# Mutating a nanobody against a DUF559 domain-containing protein

The target is a bacterial DUF559 domain-containing protein: MRDEHYVLDLCDAVLGLKAVRQHCFPFLTGDPDQRGHRKPLPVDGFYPALGLVVEYHERQHRERVGFFDDKPTVSGVPRGEQRRLYDERRADFLPRHGYSLVVLEVDEFAHDRAKRLLRIPDDQAVVSRRLQSFIG

The starting nanobody, numbered sequentially along its chain, is: EVQLVESGGGVVQPGGSLRLSCAASGSIFRIDNMAWYRQAPGKQRELVALIRRDGSINSADSVKGRFTISRVNAKDTVYLQMNSLRPEDTALYYCYMYERRGRENRQYWGQGTLVTVSS

Co-folded model of the target and the binder:
């Protein structure tokens, strides 16, 4: 089981709901490709009952030499910058459309040196604290 | 079975006002969040506003300052006061309620009430 699915399972349990996973909103799209088409930017979990989107962010291994992250994408933006722009786009557009956004990061949980979650009972308390305002 | 009964839709001119209401009836334990969603022709359903049991609110920026969501907990009823209506507000408006029942939480959608803002 991937850590994203594990974290979303914890969110489901804490909230007493099942997220719509990999949901696509019409207002969340990527940059246009060479043909001018924009692909959807899915969210990890969406709870319509709460108007809530939950994202789990795994930190990618930091690249010590930035020239690999400086390579352009199809849109002309470096890959590292494109990832940041898309995260910022989610954080900007979701609240504008009335949705709440909670971003859970690997560093909030017990994890090994490879940034994989240890999956201990205390993880539920981490999620409960972060989702406290959505628990009735 | 719980039913959501919506009312208040209709046809209005731009700049006009409508008040939507929605009440839950049936064997209800505890309604938590209440919300209004809307769906314009050919578009996906979108959140308009959500109100929690404690009265806190989320709403879309496109309706802030014009629409006000409110609730009466004792009546399991949610309202949407819609002012300064625009043609782009034309949609089917759905009431949505979330019931907490301990192990068995339930979601309810209304049948929708049509709001048409004629240009």
């Amino acid at each position: 089981m991937r850590d994203e699915h594990y974290v979303l399972d914890l969110c489901d349990a804490v909230l007493g709901l099942k997220a719509v996973r990999q949901h696509c909103f019409p207002f969340l799209t990527g940059d246009p490709d060479q043909r001018g088409h924009r692909k959807p930017l899915p969210v990890d979990g969406f709870y319509p009952a709460l108007g809530l989107v939950v994202e789990y962010h795994e930190r990618q291994h930091r690249e010590r030499v930035g020239f690999f992250d400086d390579k352009p994408t199809v849109s002309g933006v470096p890959r590292g910058e494109q990832r940041r722009l898309y995260d910022e786009r989610r954080a900007d557009f979701l609240p504008r459309h009335g949705y709440s956004l909670v971003v859970l990061e690997v560093d909030e949980f017990a994890h090994d040196r490879a940034k994989r979650l240890l999956r201990i009972p205390d993880d539920q308390a981490v999620v409960s604290r972060r989702l406290q305002s959505f628990i009735g | 079975e719980v039913q959501l009964v919506e009312s208040g839709g209709g046809v209005v001119q731009p700049g006009g006002s409508l008040r939507l209401s929605c009440a839950a009836s049936g064997s209800i334990f505890r309604i938590d969040n209440m919300a209004w969603y809307r769906q314009a022709p050919g578009k996906q359903r979108e959140l308009v506003a959500l109100i929690r049991r404690d009265g806190s609110i989320n709403s879309a920026d496109s309706v802030k300052g014009r629409f006000t969501i409110s609730r009466v907990n004792a009546k399991d009823t949610v309202y949407l006061q819609m002012n300064s209506l625009r043609p782009e507000d034309t949609a089917l408006y759905y009431c949505y309620m979330y019931e907490r029942r301990g192990r068995e939480n339930r979601q309810y959608w209304g049948q929708g009430t049509l709001v048409t803002v004629s240009s």

All structures and outcomes here are computed predictions, not laboratory measurements.

## R100F/N105T

The first candidate, R100F/N105T in CDR3, is a far poorer predicted binder than the starting design, which serves as the reference. Binder R100 hydrogen-bonds to the backbone of target F134 and rests against G136, while binder N105 bonds to the backbone of target G16. The mutant has no reliable pose. Phenylalanine cannot replace arginine's hydrogen bond, but either mutation could be responsible.

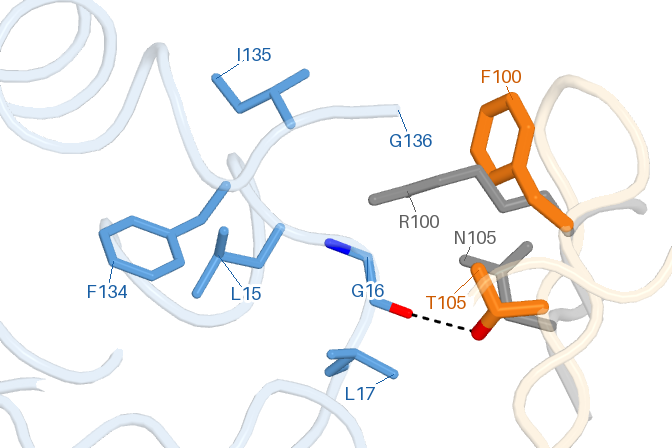
R100F/N105T near target G16, F134 and G136, with old side chains in gray, new ones in orange and target residues in blue. These views use one predicted model apiece and draw its polar contacts as dashes; the text counts only contacts that most of the models share.

## Y98R/R100K

Y98R/R100K is expected to reduce affinity sharply. In the reference, CDR3's Y98 lies against target L17 and A49 and hydrogen-bonds to the backbone of L15. Arginine brings charge to this nonpolar patch, and lysine at 100 keeps the charge but lacks arginine's branched donor group. Either might explain why the candidate cannot be placed with confidence.

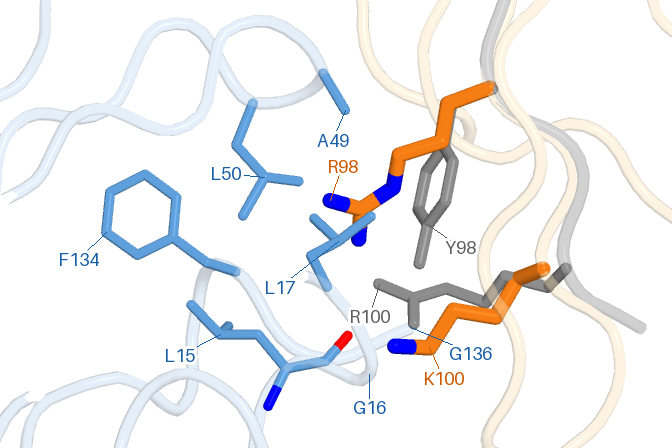
Y98R/R100K laid onto the reference pose, near target L15, L17, A49 and F134.

## S59F/Y96T

With S59F/Y96T, the modelled interaction gets much weaker. S59 in CDR2 only grazes target P95 and G98, whereas Y96 in CDR3 covers target P48 and A49 and bonds to the A49 backbone. No dependable pose emerges. Threonine is probably too short to do the tyrosine's job, though the bulky F59 may also interfere.

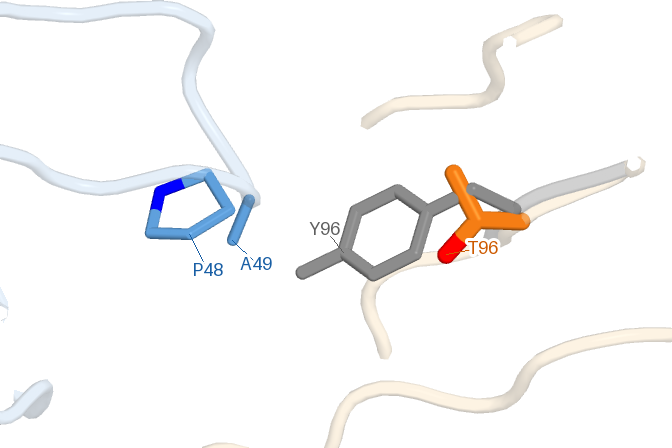
Y96T laid onto the reference pose, beside target P48 and A49.

## D54G

D54G gives a poorer predicted binder, with an uncertain pose. This CDR2 aspartate has no lasting contact with the target, so contacts do not explain the result. Glycine may make the loop too flexible.

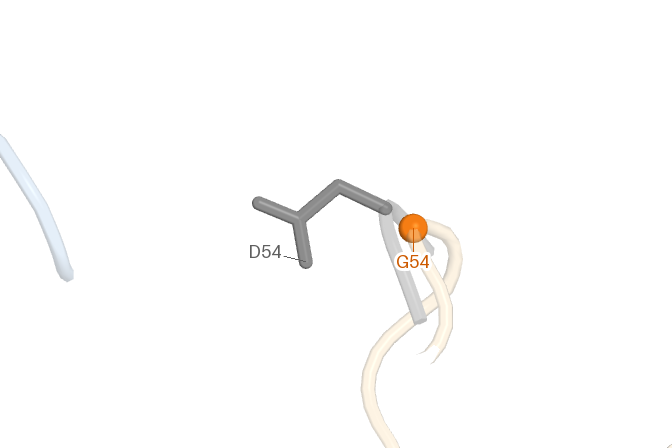
D54G, with no target residue close enough to draw.

## N58Q/R100D

N58Q/R100D greatly weakens the modelled interaction. N58 in CDR2 hydrogen-bonds to target S100 and the backbone of G98, and glutamine carries the same amide one carbon farther out. Aspartate at binder position 100 reverses the charge and cannot donate a bond to the target's F134 backbone. Without a trustworthy pose, their effects cannot be separated.

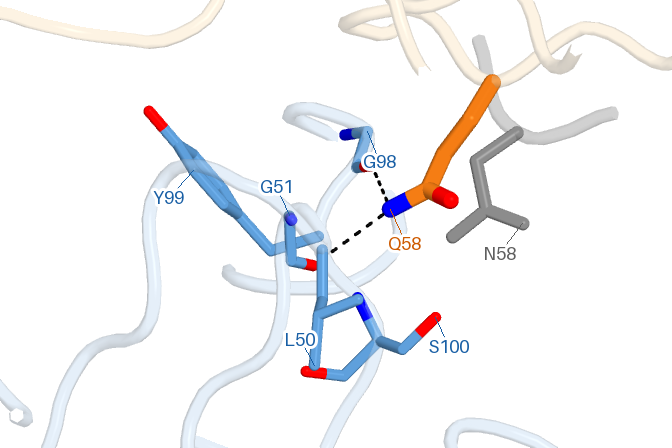
N58Q among target G98, Y99 and S100.

## Y98L/N105A

The CDR3 pair Y98L/N105A is expected to enhance affinity substantially. L98 keeps contact with target A49 but gives up the tyrosine's contact with L17 and its bond to the L15 backbone. A105 loses the asparagine's bond to target G16 and settles against L17. Meanwhile, binder R100 gains a bond to the L15 backbone.

Compact nonpolar side chains plausibly suit this patch and leave room for the arginine, although neither mutation can be credited alone. Both are carried forward in the new reference.

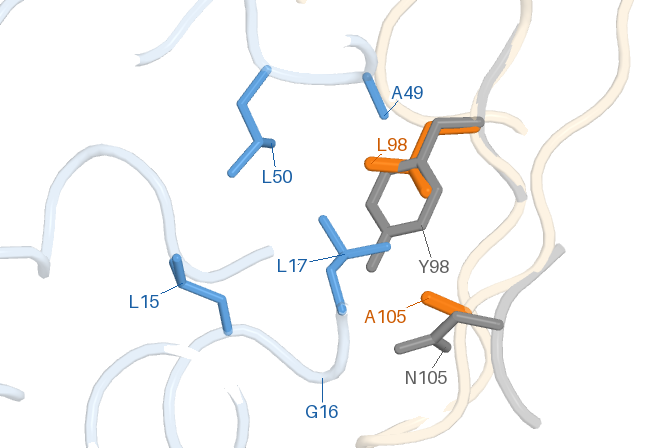
Y98L/N105A beside target L15, G16, L17 and A49.

## L50A/R52P

L50A/R52P in CDR2 makes a much poorer predicted binder, with no convincing pose. The binder's L50 normally meets the target's own L50, while binder R52 only brushes target L50, S100 and F134. Alanine would shrink the leucine-to-leucine contact, and proline could distort the backbone.

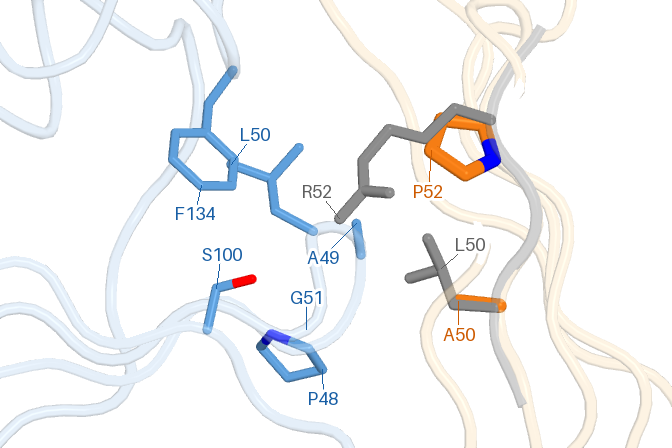
L50A/R52P laid onto the reference pose, near target L50, S100 and F134.

## N58S/L98Y

Combining N58S with L98Y is expected to reduce affinity markedly, and leaves the pose unresolved. Serine may be too short to bridge target G98 and S100 as asparagine does. Restoring tyrosine at binder position 98 puts a large ring where leucine meets target A49, which could also contribute.

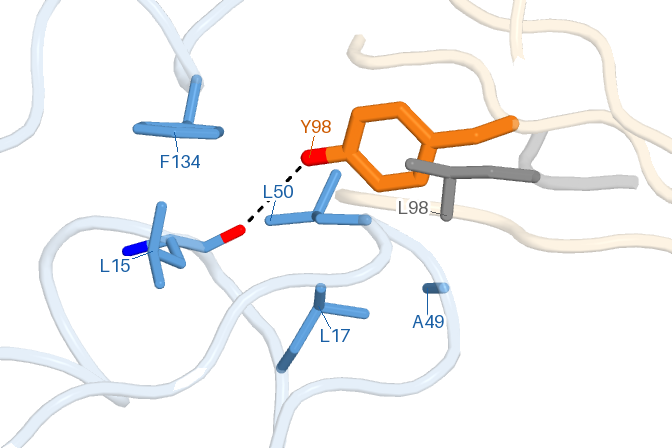
L98Y near target L15, L17 and A49.

## R103G/A105V

The modelled interaction becomes far weaker with R103G/A105V in CDR3. R103 lightly touches target V14 and G16, and glycine keeps no steady contact. V105 reaches target G16 as well as L17, but binder R100 loses its bond to the L15 backbone. Added flexibility, added bulk or both may shift the loop.

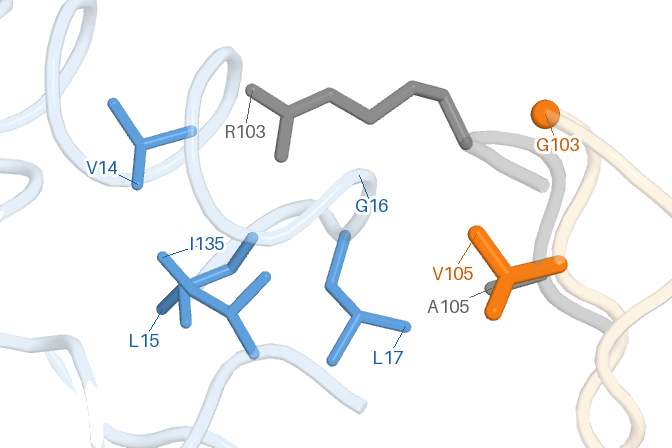
R103G/A105V near target V14, L15, G16 and L17.

## I28V

I28V leaves predicted affinity essentially unchanged. Neither side chain at this CDR1 position makes sustained contact with the target, so trimming one carbon seems to matter little. The reference keeps I28.

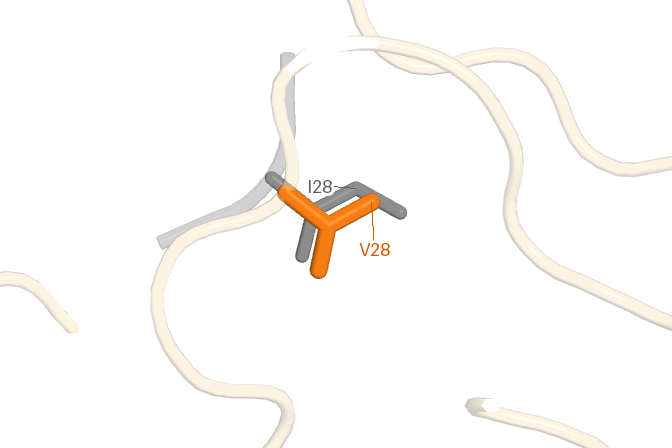
I28V, with no target residue near enough to show.

## D54G with L98 and A105

On the current reference, D54G again weakens the modelled interaction. Neither aspartate nor glycine holds a contact with the target. The same outcome in two backgrounds suggests an indirect role for D54, perhaps in shaping CDR2.

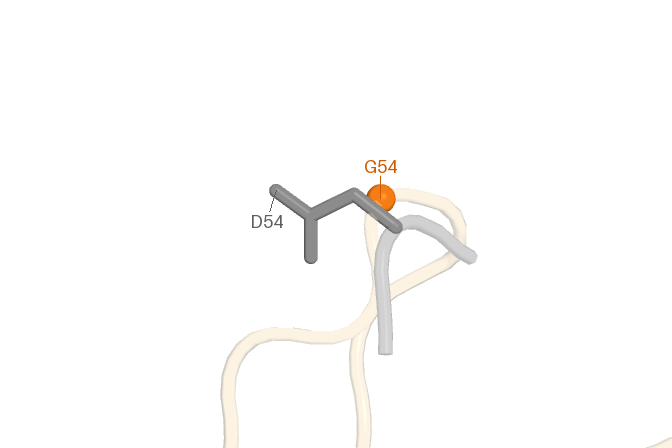
D54G, with no target residue within drawing distance.

## R103Y

R103Y is a far poorer predicted binder. Arginine skims target V14 and G16, and tyrosine skims only G16, too small a difference to explain the result. Both replacements tried here remove a positive charge, so charge or an effect on CDR3 shape may matter.

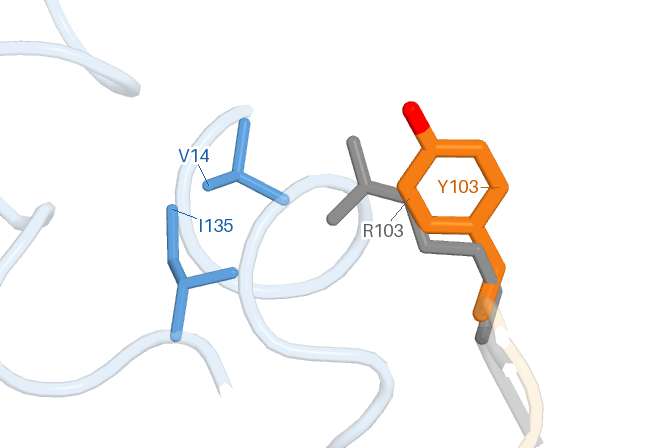
R103Y near target V14 and I135.

## A105V

On its own, A105V is expected to reduce affinity. Alanine touches target L17, while valine touches both L17 and G16. The extra contact brings no benefit, perhaps because a branched side chain crowds the target's loop. The drop is smaller than with R103G/A105V, suggesting that R103G adds to that pair's loss.

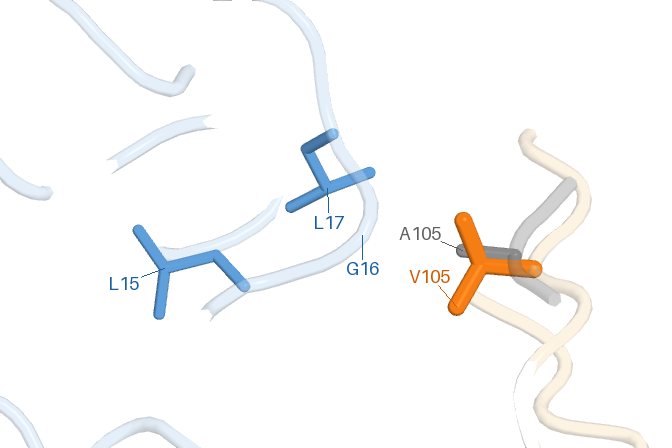
A105V beside target L15, G16 and L17.

## L98I

L98I makes the modelled interaction much weaker. Leucine rests on target A49, and isoleucine contacts both A49 and L17. The two are equal in size and similarly nonpolar, so shape is the likely cause: isoleucine branches next to the backbone and may fit less comfortably.

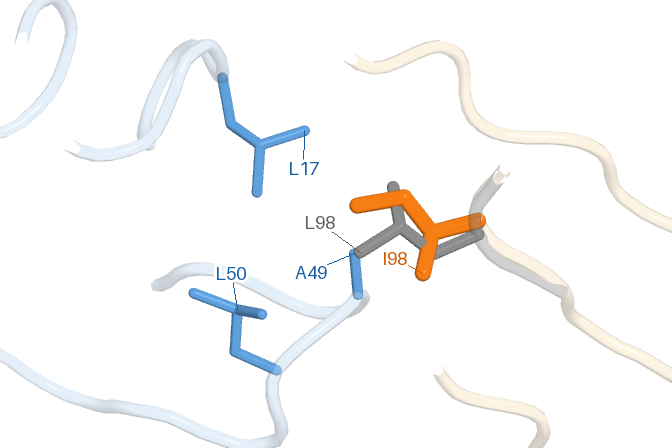
L98I beside target L17, A49 and L50.

## N58R

Predicted affinity falls steeply with N58R. Arginine still hydrogen-bonds to target S100 and lies against it, but the asparagine's bond to the G98 backbone is gone. Binder R52 gains a bond to the backbone of target S133, which evidently does not compensate. This site appears to favor a short amide that reaches both G98 and S100.

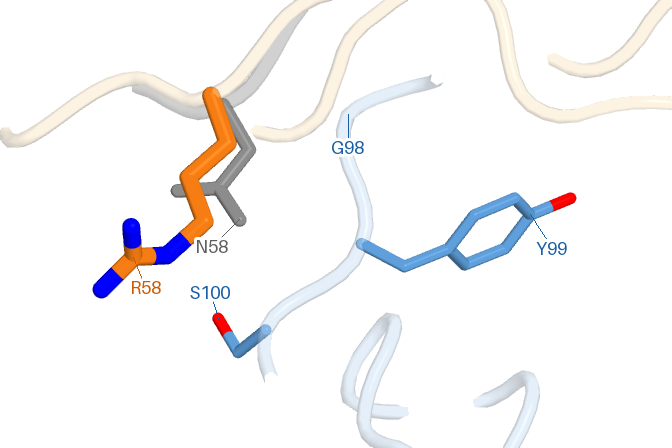
N58R beside target G98, Y99 and S100.

## Q107D

The Q107D candidate is a better predicted binder. In the reference, this CDR3 glutamine leans on target L17 and A49, whereas aspartate hardly reaches A49. No new contact at this position explains the gain, though a shorter side chain may ease crowding around the patch. D107 joins L98 and A105 in the new reference.

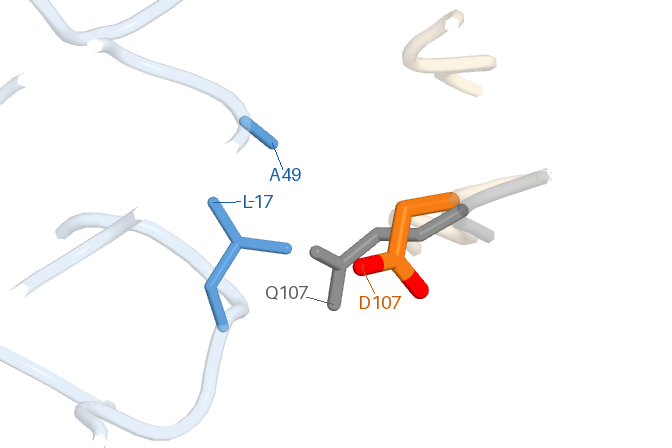
Q107D near target L17 and A49.

## D32Y/Y96M

D32Y/Y96M is expected to cause a large loss of affinity, and yields no reliable pose. D32 in CDR1 makes only glancing contact with target G136, and tyrosine adds bulk there while removing the charge. Methionine could cover target P48 and A49 but lacks Y96's hydroxyl for bonding to the A49 backbone. Either mutation may be the cause.

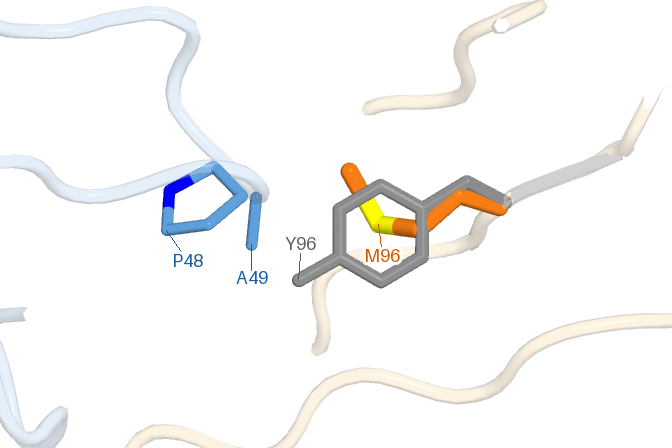
Y96M laid onto the reference pose, beside target P48 and A49.

## D32S

With D32S alone, the modelled interaction gets far weaker and the pose is again uncertain. The aspartate's faint contact with target G136 does not account for this. Both serine and tyrosine remove its negative charge, which may help organize the binder's loops.

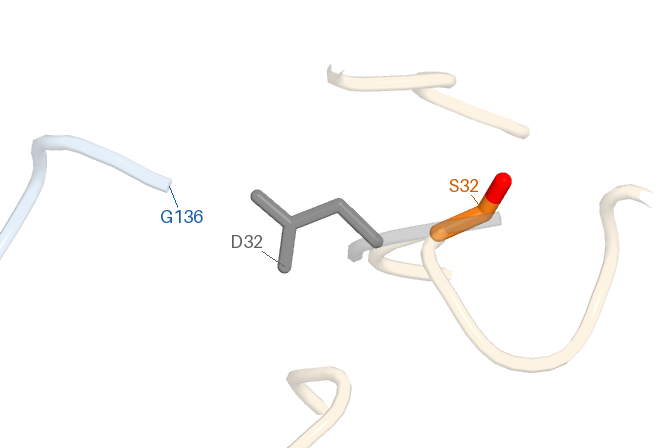
D32S near target G136.

## The resulting design

The best design overall carries Y98L/N105A/Q107D. It is a far better predicted binder than the start, and its interface is modelled with confidence.

Its sequence is: EVQLVESGGGVVQPGGSLRLSCAASGSIFRIDNMAWYRQAPGKQRELVALIRRDGSINSADSVKGRFTISRVNAKDTVYLQMNSLRPEDTALYYCYMLERRGREARDYWGQGTLVTVSS

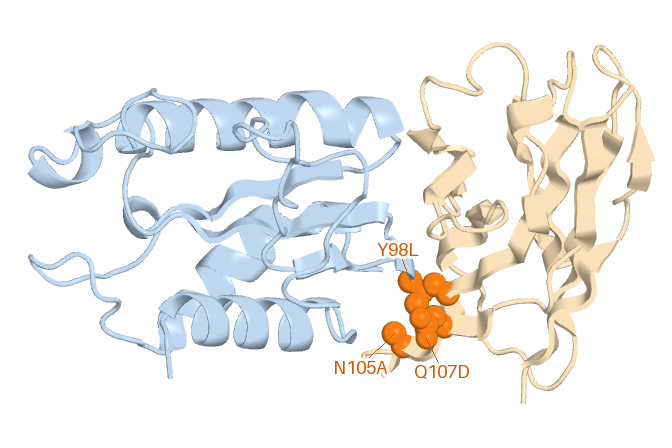
The final complex, with the target in pale blue, the binder in pale orange and side chains that differ from the start as orange spheres.

## What this target wants from a binder

The predictions favor compact nonpolar side chains against target L17 and A49. In the final model, binder L98 touches both and A105 touches L17, with the short D107 preferred over glutamine nearby. Isoleucine at 98 and valine at 105 are best avoided, even though each adds a contact.

Around this patch, the predictions favor hydrogen bonds to the target's backbone. Binder R100 reaches L15 and F134, Y96 reaches A49 while covering P48, and N58 bridges the G98 backbone and target S100. Arginine, tyrosine and asparagine are the choices to keep, although only position 58 is tested by a single mutation. The same caution applies to keeping binder L50 against target L50, since it changes only alongside R52.

The remaining contacts come from binder positions that are never mutated, so their preferences are untested. N33 bonds to the target's A49 backbone. In the framework, Y37 bonds to the P48 backbone, Q44 engages H23, C24 and P26, L47 lies along G98 and Y99, A60 meets H97, and D61 pairs backbone to backbone with R96.

Finally, the predictions favor retaining the charged binder residues D32, D54 and R103. They touch the target little or not at all, yet every replacement tried lowers predicted affinity.